Fitting a nanobody to the periplasmic component of a mercuric transport protein

A surface that mixes charged side chains, small hydrophobic patches and exposed backbone poses a chemical problem: a binder must cover the nonpolar parts while replacing the water it strips from the polar ones. The site here, on the periplasmic component of a mercuric transport protein from Thioalkalivibrio, is such a surface, with a helix lying beside a β-strand.

The target sequence is: MKALTAACLLLLSLLMPAQATEVREVTLEVRGMVCPACPPNVVNALESVEGVTHVAVKLRERLVIVRFDASRTDVEALMQATDDAGYPSSLKE

The starting nanobody is: QVQLVETGGGLVQAGGSLRLSCAASGSTSSILDYGWFRQAPGKEREFVATITVTGDRTYYADSVKGRFTISRDNGKNMVYLQMHSLKPEDTAIYYCAASDDYAPRDAEDYDYWGQGTQVTVSS

The predicted pose of the binder on its target:
């Protein structure tokens, strides 16, 4: 009887809901992104951050749009990644 | 001006394969990304795949990952979508698109569109 009760409790703990992903989108301004060859470097840096799902670049506007899982990373980590790659950025909103 | 012309659509049985081609012509020097979108009757246009001009970075919709491959021909203005393991739900008009943005996924960020090619997958 106690062994069956313990097995049921273990099965219930395995049924705990998975943590929900929290997709967010931010726009970073990258003023040093002044050339057509710049976007691949910035995108490489951002895609190396765990939790980043998509990076788009509006080169004329010097803007980088980043979609990410906020449960795995945050804006500060994103800005650090661009800074480490030589492209200091600021949050545009 | 950029013109995009899709070819390679047609009728195919489920489980089959098709290769779509897109020829780009005109003022292509500012293009940073080519993409494929599709639209089934009564539905919104859906992102399928995109490839950047530099770095050959590729991105896929979850519904096609592992089955579709986007590629470019080096030195040519040709973009391809190789489709395998086709399903009836892949039935749609497939559009080639081009953008001055790097790696966009939203249709509103694509500036140039082809006329589309019909893909029909029978069960």
């Amino acid at each position: 009887m106690k062994a069956l009760t313990a097995a049921c409790l273990l099965l219930l703990s395995l049924l705990m809901p998975a943590q929900a992903t929290e997709v967010r989108e931010v726009t970073l301004e990258v003023r040093g992104m002044v050339c057509p060859a710049c976007p691949p470097n910035v995108v490489n840096a951002l895609e190396s951050v765990e939790g980043v799902t998509h990076v788009a670049v509006k080169l004329r506007e010097r803007l980088v749009i980043v979609r990410f899982d906020a449960s795995r990373t945050d804006v500060e980590a994103l800005m650090q990644a661009t800074d480490d790659a030589g492209y200091p950025s600021s949050l545009k909103e | 001006q950029v013109q995009l012309v899709e070819t390679g659509g047609g009728l195919v049985q489920a489980g089959g394969s098709l290769r779509l081609s897109c020829a780009a012509s005109g003022s292509t020097s500012s293009i940073l990304d080519y993409g494929w979108f599709r639209q089934a009757p009564g539905k919104e246009r859906e992102f399928v795949a995109t490839i950047t001009v530099t770095g050959d970075r590729t991105y896929y919709a979850d519904s096609v990952k592992g089955r579709f491959t986007i590629s470019r021909d080096n030195g040519k203005n040709m973009v391809y979508l190789q489709m395998h393991s086709l399903k009836p739900e892949d039935t749609a008009i497939y559009y080639c698109a081009a953008s001055d943005d790097y790696a966009p996924r939203d249709a509103e960020d694509y500036d140039y569109w082809g006329q589309g090619t019909q893909v029909t997958v029978s069960s």

Residues are numbered sequentially along each chain, without an antibody numbering scheme. Nothing here is measured in a laboratory; every structure and every outcome is a computed prediction.

The target's helix presents P39, V43, N44 and E47, and its strand runs from T53 to K58, with R67 on another strand. The nanobody meets the helix with R57 and Y59 of its CDR2 loop and lays its CDR3 loop along the strand. Each candidate makes one or more substitutions in the running best, which at first is the starting nanobody.

The first candidate, R57→H/A103→I, is predicted to bind far worse. In CDR2, R57 lies against target V43, hydrogen-bonds to N44 and forms a salt bridge with E47. In CDR3, A103 makes a backbone hydrogen bond with target H54. Histidine is shorter than arginine and mostly neutral, while isoleucine adds bulk beside the strand. Either could be harmful, and the candidate has no reliable modelled placement to tell them apart.

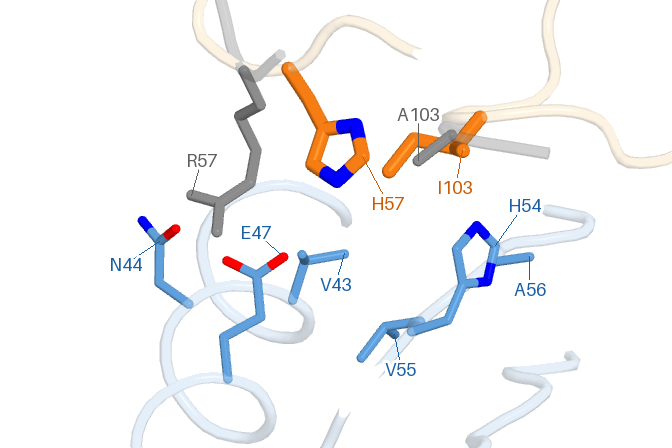
R57→H/A103→I near target V43, N44, E47 and H54, with old side chains gray, new ones orange and target residues blue. Each close-up shows one of several predicted models, with close polar atoms joined by dashes; only those that persist from model to model count as bonds in the text.

Y59→Q/P104→W is also expected to reduce affinity greatly. Binder Y59 hydrogen-bonds to target E47, and P104 in CDR3 only grazes target H54 and A56. Glutamine can donate a hydrogen bond but lacks tyrosine's ring and reach, and tryptophan needs much more room than proline. No dependable complex emerges, and the two effects remain mixed.

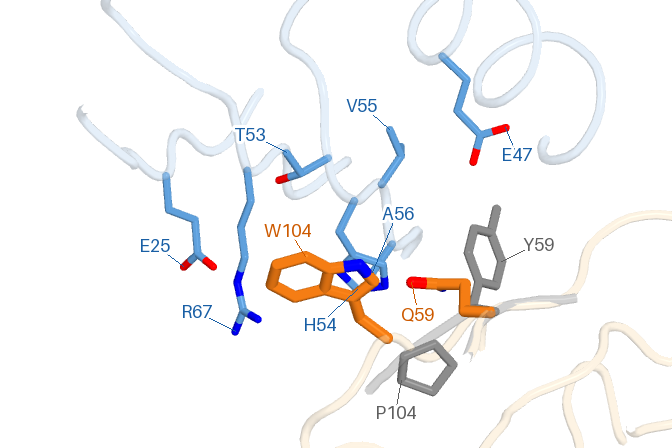
Y59→Q/P104→W overlaid on the earlier pose, near target E47, H54 and A56.

With A103→T alone, the nanobody is predicted to bind far worse, and its position on the target becomes uncertain. Threonine retains the backbone groups that alanine uses to bond with target H54, so the branched side chain is the likely difficulty. There may be room for little more than a methyl group here.

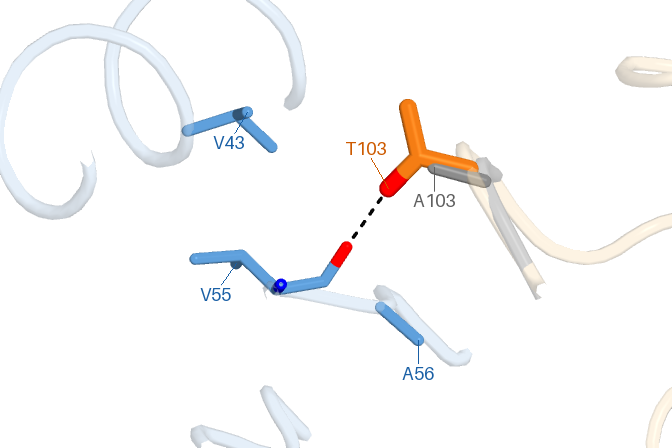
A103→T beside target V43, V55 and A56.

A large fall in expected affinity follows P104→L/D109→Y. Leucine enlarges the residue next to target H54 and A56, and tyrosine removes the charge with which D109, in CDR3, pairs with target K58. Without a trustworthy structure, crowding cannot be distinguished from the loss of charge.

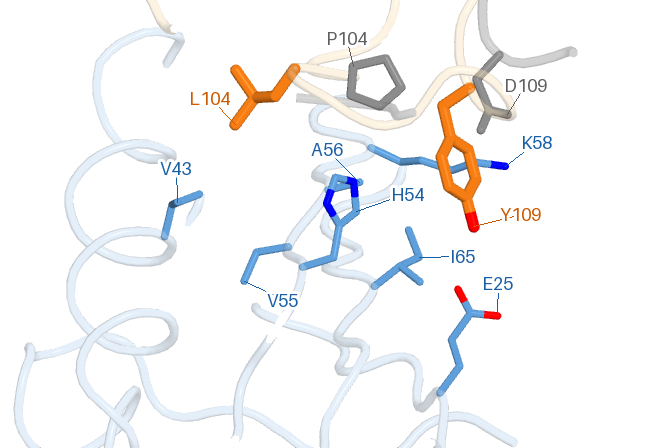
P104→L/D109→Y near target H54, A56 and K58.

P104→K/D106→S is predicted to bind far worse as well, with no settled arrangement of the two proteins. Serine cannot keep the salt bridge between binder D106 and target R67, and lysine replaces a rigid ring with a long, charged chain. The pair makes CDR3 more positive, which may suit a site bearing K58 and R67 poorly.

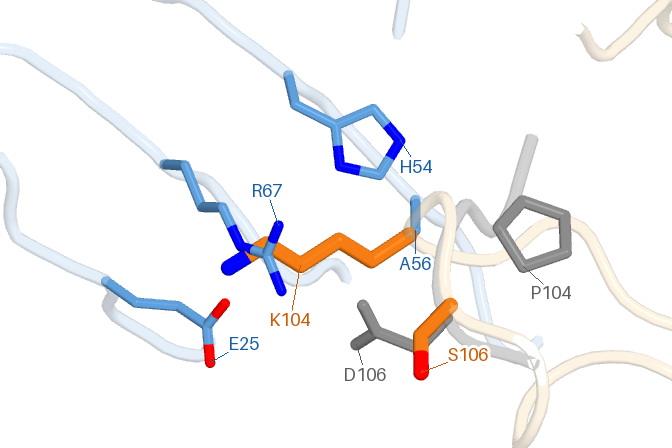
P104→K/D106→S overlaid on the earlier pose, near target H54, A56 and R67.

The next candidate, Y102→R/D106→E, is expected to reduce affinity sharply. Binder Y102 covers target P39, P40, V43 and V57, and its backbone hydrogen-bonds to that of V57. Arginine would bring a charge to this nonpolar patch, whereas glutamate preserves the charge facing R67. That makes arginine the likelier cause, although the predicted complex is too uncertain to confirm it.

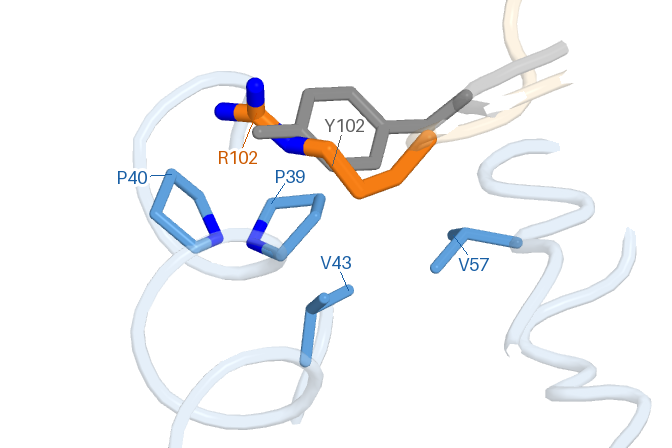
Y102→R beside target P39, P40, V43 and V57.

T54→N/D100→E is predicted to bind better and becomes the running best. In CDR2, N54 only brushes target P40, as threonine does. In CDR3, D100 has no lasting contact, but glutamate, one methylene longer, rests against target R60 and forms a salt bridge with it. This is a plausible source of the gain, though neither substitution is tested alone. The salt bridge from D106 to target R67 disappears, so improvement does not require it.

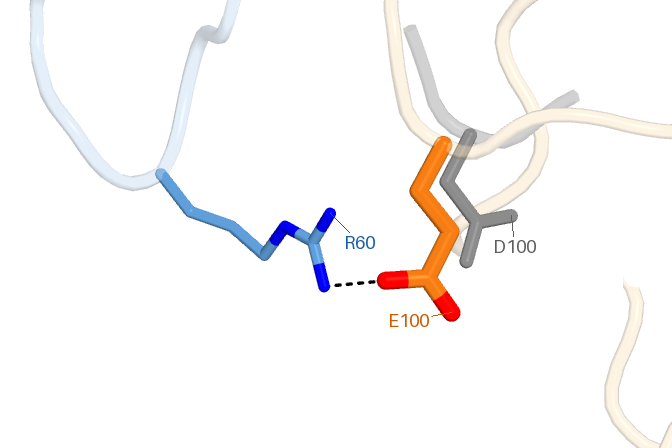
D100→E beside target R60.

On this new background, D101→E/A103→G is expected to reduce affinity. Binder D101 both lies against target K58 and forms a salt bridge with it; glutamate keeps only the packing. Glycine at 103 loses the backbone hydrogen bond to target H54, perhaps because it loosens the loop. Binder D109 also loses its salt bridge with K58, and L32 parts from target L59. New hydrogen bonds from binder R105 and a restored pairing of D106 with target R67 evidently do not compensate.

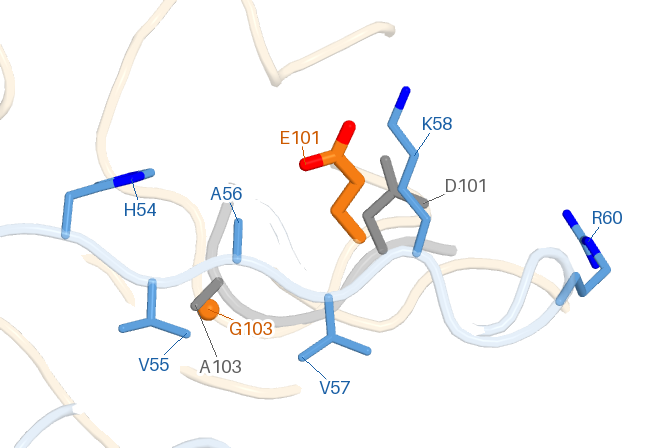
D101→E/A103→G along target H54 to K58 and R60.

D101→I leaves predicted affinity about the same and is not kept. Isoleucine still packs against target K58, although the salt bridges to that lysine from both 101 and D109 are gone. Binder R105 also moves away from the like charge of target R67. Lysine has a long hydrocarbon stem, and covering it may be about as useful as pairing with its charge.

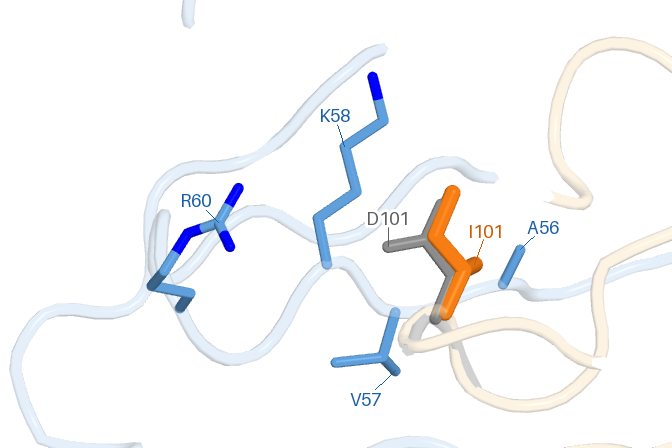
D101→I near target A56, V57, K58 and R60.

Y102→R, now on its own, is predicted to bind far worse and yields no credible placement. Arginine is thus sufficient to spoil the modelled interface. The prolines and valines that tyrosine covers offer no counter-charge, so shielding an arginine from water there is probably costly.

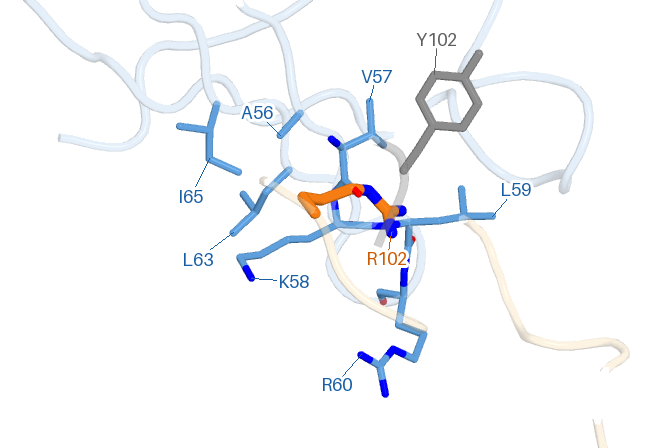
Y102→R overlaid on the earlier pose, with target A56 to R60, L63 and I65.

For Y102→S/R105→Q, expected affinity drops steeply. Serine keeps the backbone hydrogen bond and some packing with target V57, but leaves P39, P40 and V43 uncovered. Glutamine at 105 still lies on target H54, trading arginine's hydrogen bond to that residue for one to R67 and removing a repulsion. Binder N54 also gains contacts with target P36 and P40. The lost hydrophobic cover may outweigh these gains, but the substitution at 105 could contribute.

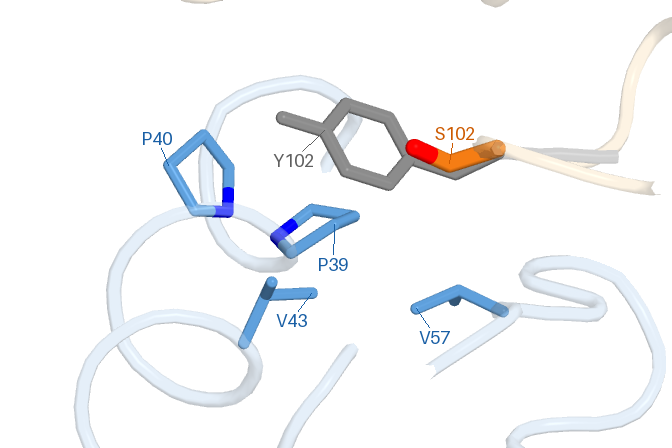
Y102→S beside target P39, P40, V43 and V57.

P104→V makes no appreciable difference to predicted binding, and the running best stands. Valine lightly touches target A56 and V57, where proline skims H54 and A56, and binder D111 gains a salt bridge with target R60. The proline ring appears dispensable when its replacement is similarly compact and nonpolar.

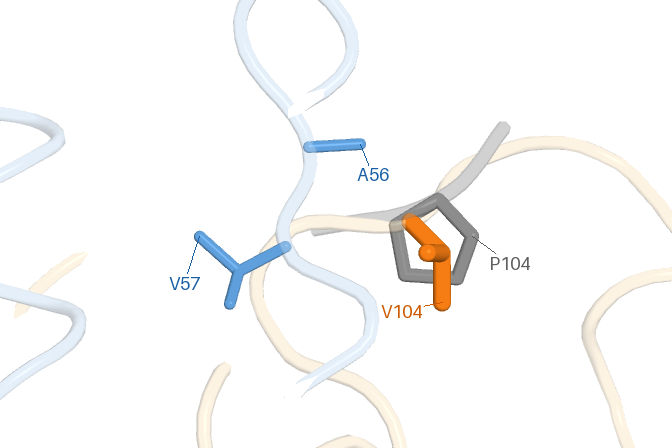
P104→V beside target A56 and V57.

D56→F/P104→Q is predicted to bind far worse, with no convincing docking. Binder D56, in CDR2, is at the fringe of target P40, and P104 is at the fringe of the strand. Both replacements are larger, and phenylalanine also removes a charge. The slight original contacts do not explain the loss or identify its source.

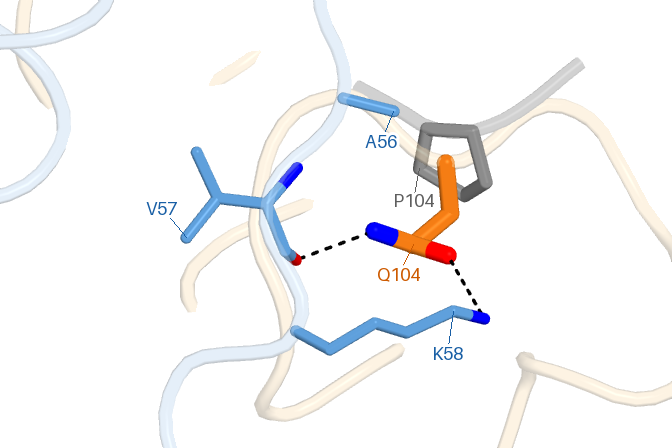
P104→Q near target A56, V57 and K58.

Y102→R/R105→K is expected to reduce affinity greatly, and again the complex is poorly defined. Lysine keeps the positive charge near target R67 but lacks the flat group that R105 can lay on target H54. Since arginine at 102 is already this damaging alone, the result says little about lysine.

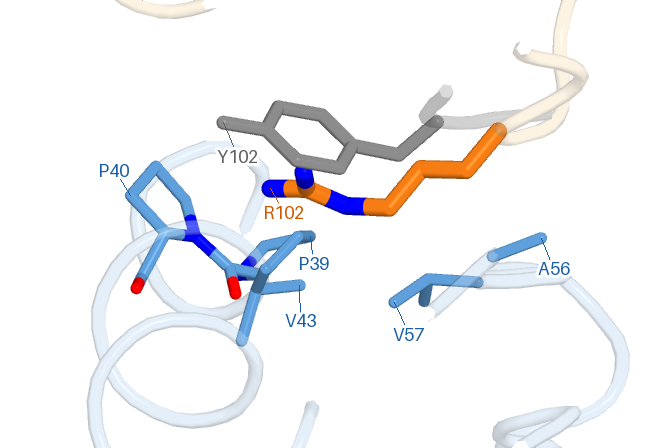
Y102→R overlaid on the earlier pose, near target P39, P40, V43 and V57.

With D101→A, the nanobody is predicted to bind far worse. Alanine makes only glancing contact with target V57 and K58, and binder L32 loses target L59. Bonds from R105 to the backbone of target T53 and from D106 to R67 return without rescuing it. Isoleucine also lacks a charge yet is tolerated, which suggests that 101 needs enough side chain to rest against K58.

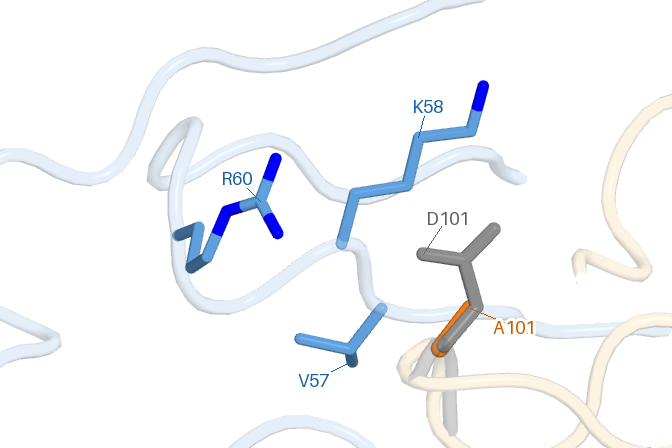
D101→A near target V57, K58 and R60.

P104→W by itself brings a large predicted loss of affinity and no reliable binding geometry. Proline has little contact with target H54 and A56 to lose, and valine can replace it. The likely problem is size: an indole ring may push the loop off the strand or distort it.

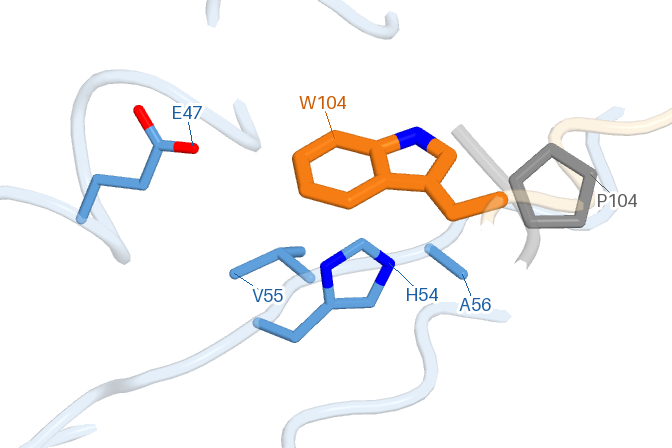
P104→W overlaid on the earlier pose, near target E47, H54, V55 and A56.

Y102→I is expected to enhance affinity and joins the running best. Isoleucine keeps the backbone hydrogen bond to target V57 and packs on P39 and V57, giving up P40 and V43. Elsewhere, binder R57 and Y59 now pack against target E47, and framework residue F47 reaches target H54. Binder D101 loses its salt bridge with K58, and L32 its contact with target L59. A compact, β-branched hydrophobic residue suits strand pairing and may let the rest of the nanobody settle closer.

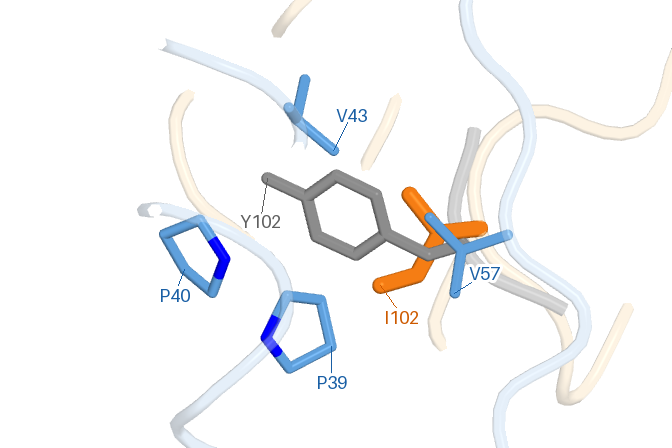
Y102→I beside target P39, P40, V43 and V57.

D111→N is predicted to bind better still and is carried forward. Neither residue at this CDR3 position holds a steady contact with the target. Binder D101, however, gains a hydrogen bond to the backbone of target L59, while coming near the like-charged E61. Removing a charge from an acidic loop may alter how it sits, but the contacts explain the gain only indirectly.

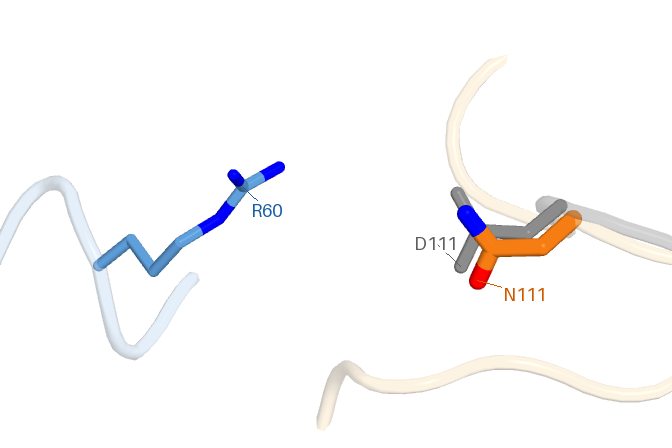
D111→N with target R60.

A107→S leaves expected affinity essentially unchanged and is not adopted. Neither alanine nor serine at this CDR3 position engages the target consistently, so the added hydroxyl probably just faces water.

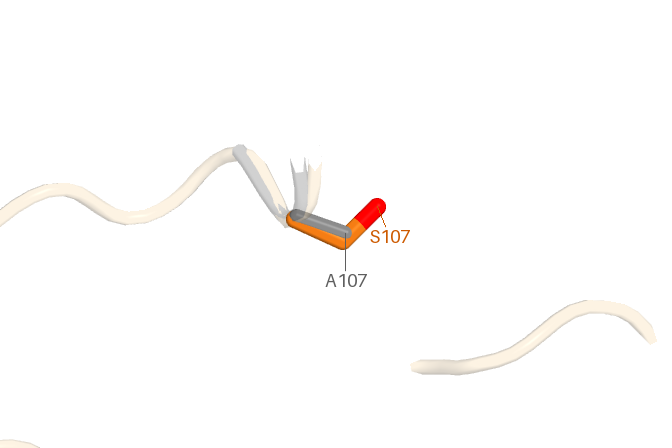
A107→S, with no target residue close enough to be drawn.

The best design overall carries T54→N/D100→E/Y102→I/D111→N. It has a confidently modelled interface and is predicted to bind far better than the starting nanobody.

Its sequence is: QVQLVETGGGLVQAGGSLRLSCAASGSTSSILDYGWFRQAPGKEREFVATITVNGDRTYYADSVKGRFTISRDNGKNMVYLQMHSLKPEDTAIYYCAASEDIAPRDAEDYNYWGQGTQVTVSS

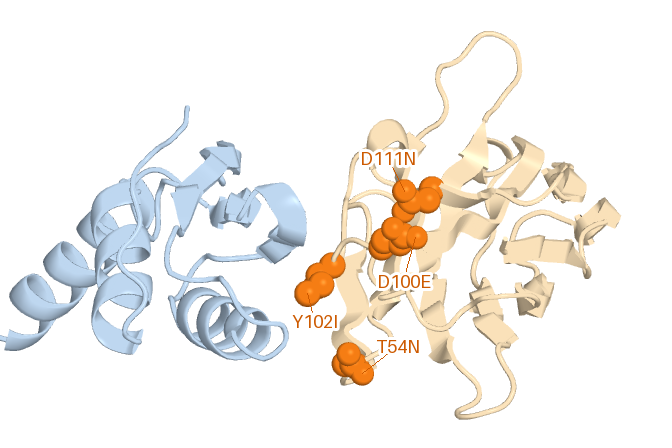
The final complex, with the target pale blue, the binder pale orange and the side chains that differ from the start as orange spheres.

For this target, the predictions favor a CDR3 that lies close along the strand, hydrogen-bonding through its backbone at 102 and 103 to target V57 and H54. Position 102 needs a hydrophobic side chain over target P39 and V57, with isoleucine preferred to tyrosine. Position 103 does best as alanine, 104 as a compact proline or valine, and 101 as a residue able to lie against target K58, such as aspartate or isoleucine.

Around this core, the modelled interface uses binder R57 and Y59 to hold the helix at E47, F47 and R105 to cover target H54, and D109 to pair with K58, although none of these is varied alone. The predictions also favor asparagine at 54 together with glutamate at 100, and a neutral asparagine at 111. They argue against arginine at 102, branching at 103, great bulk at 104 and alanine at 101. Individual salt bridges come and go without tracking predicted affinity, so a close fit along the strand appears to be the first thing to preserve.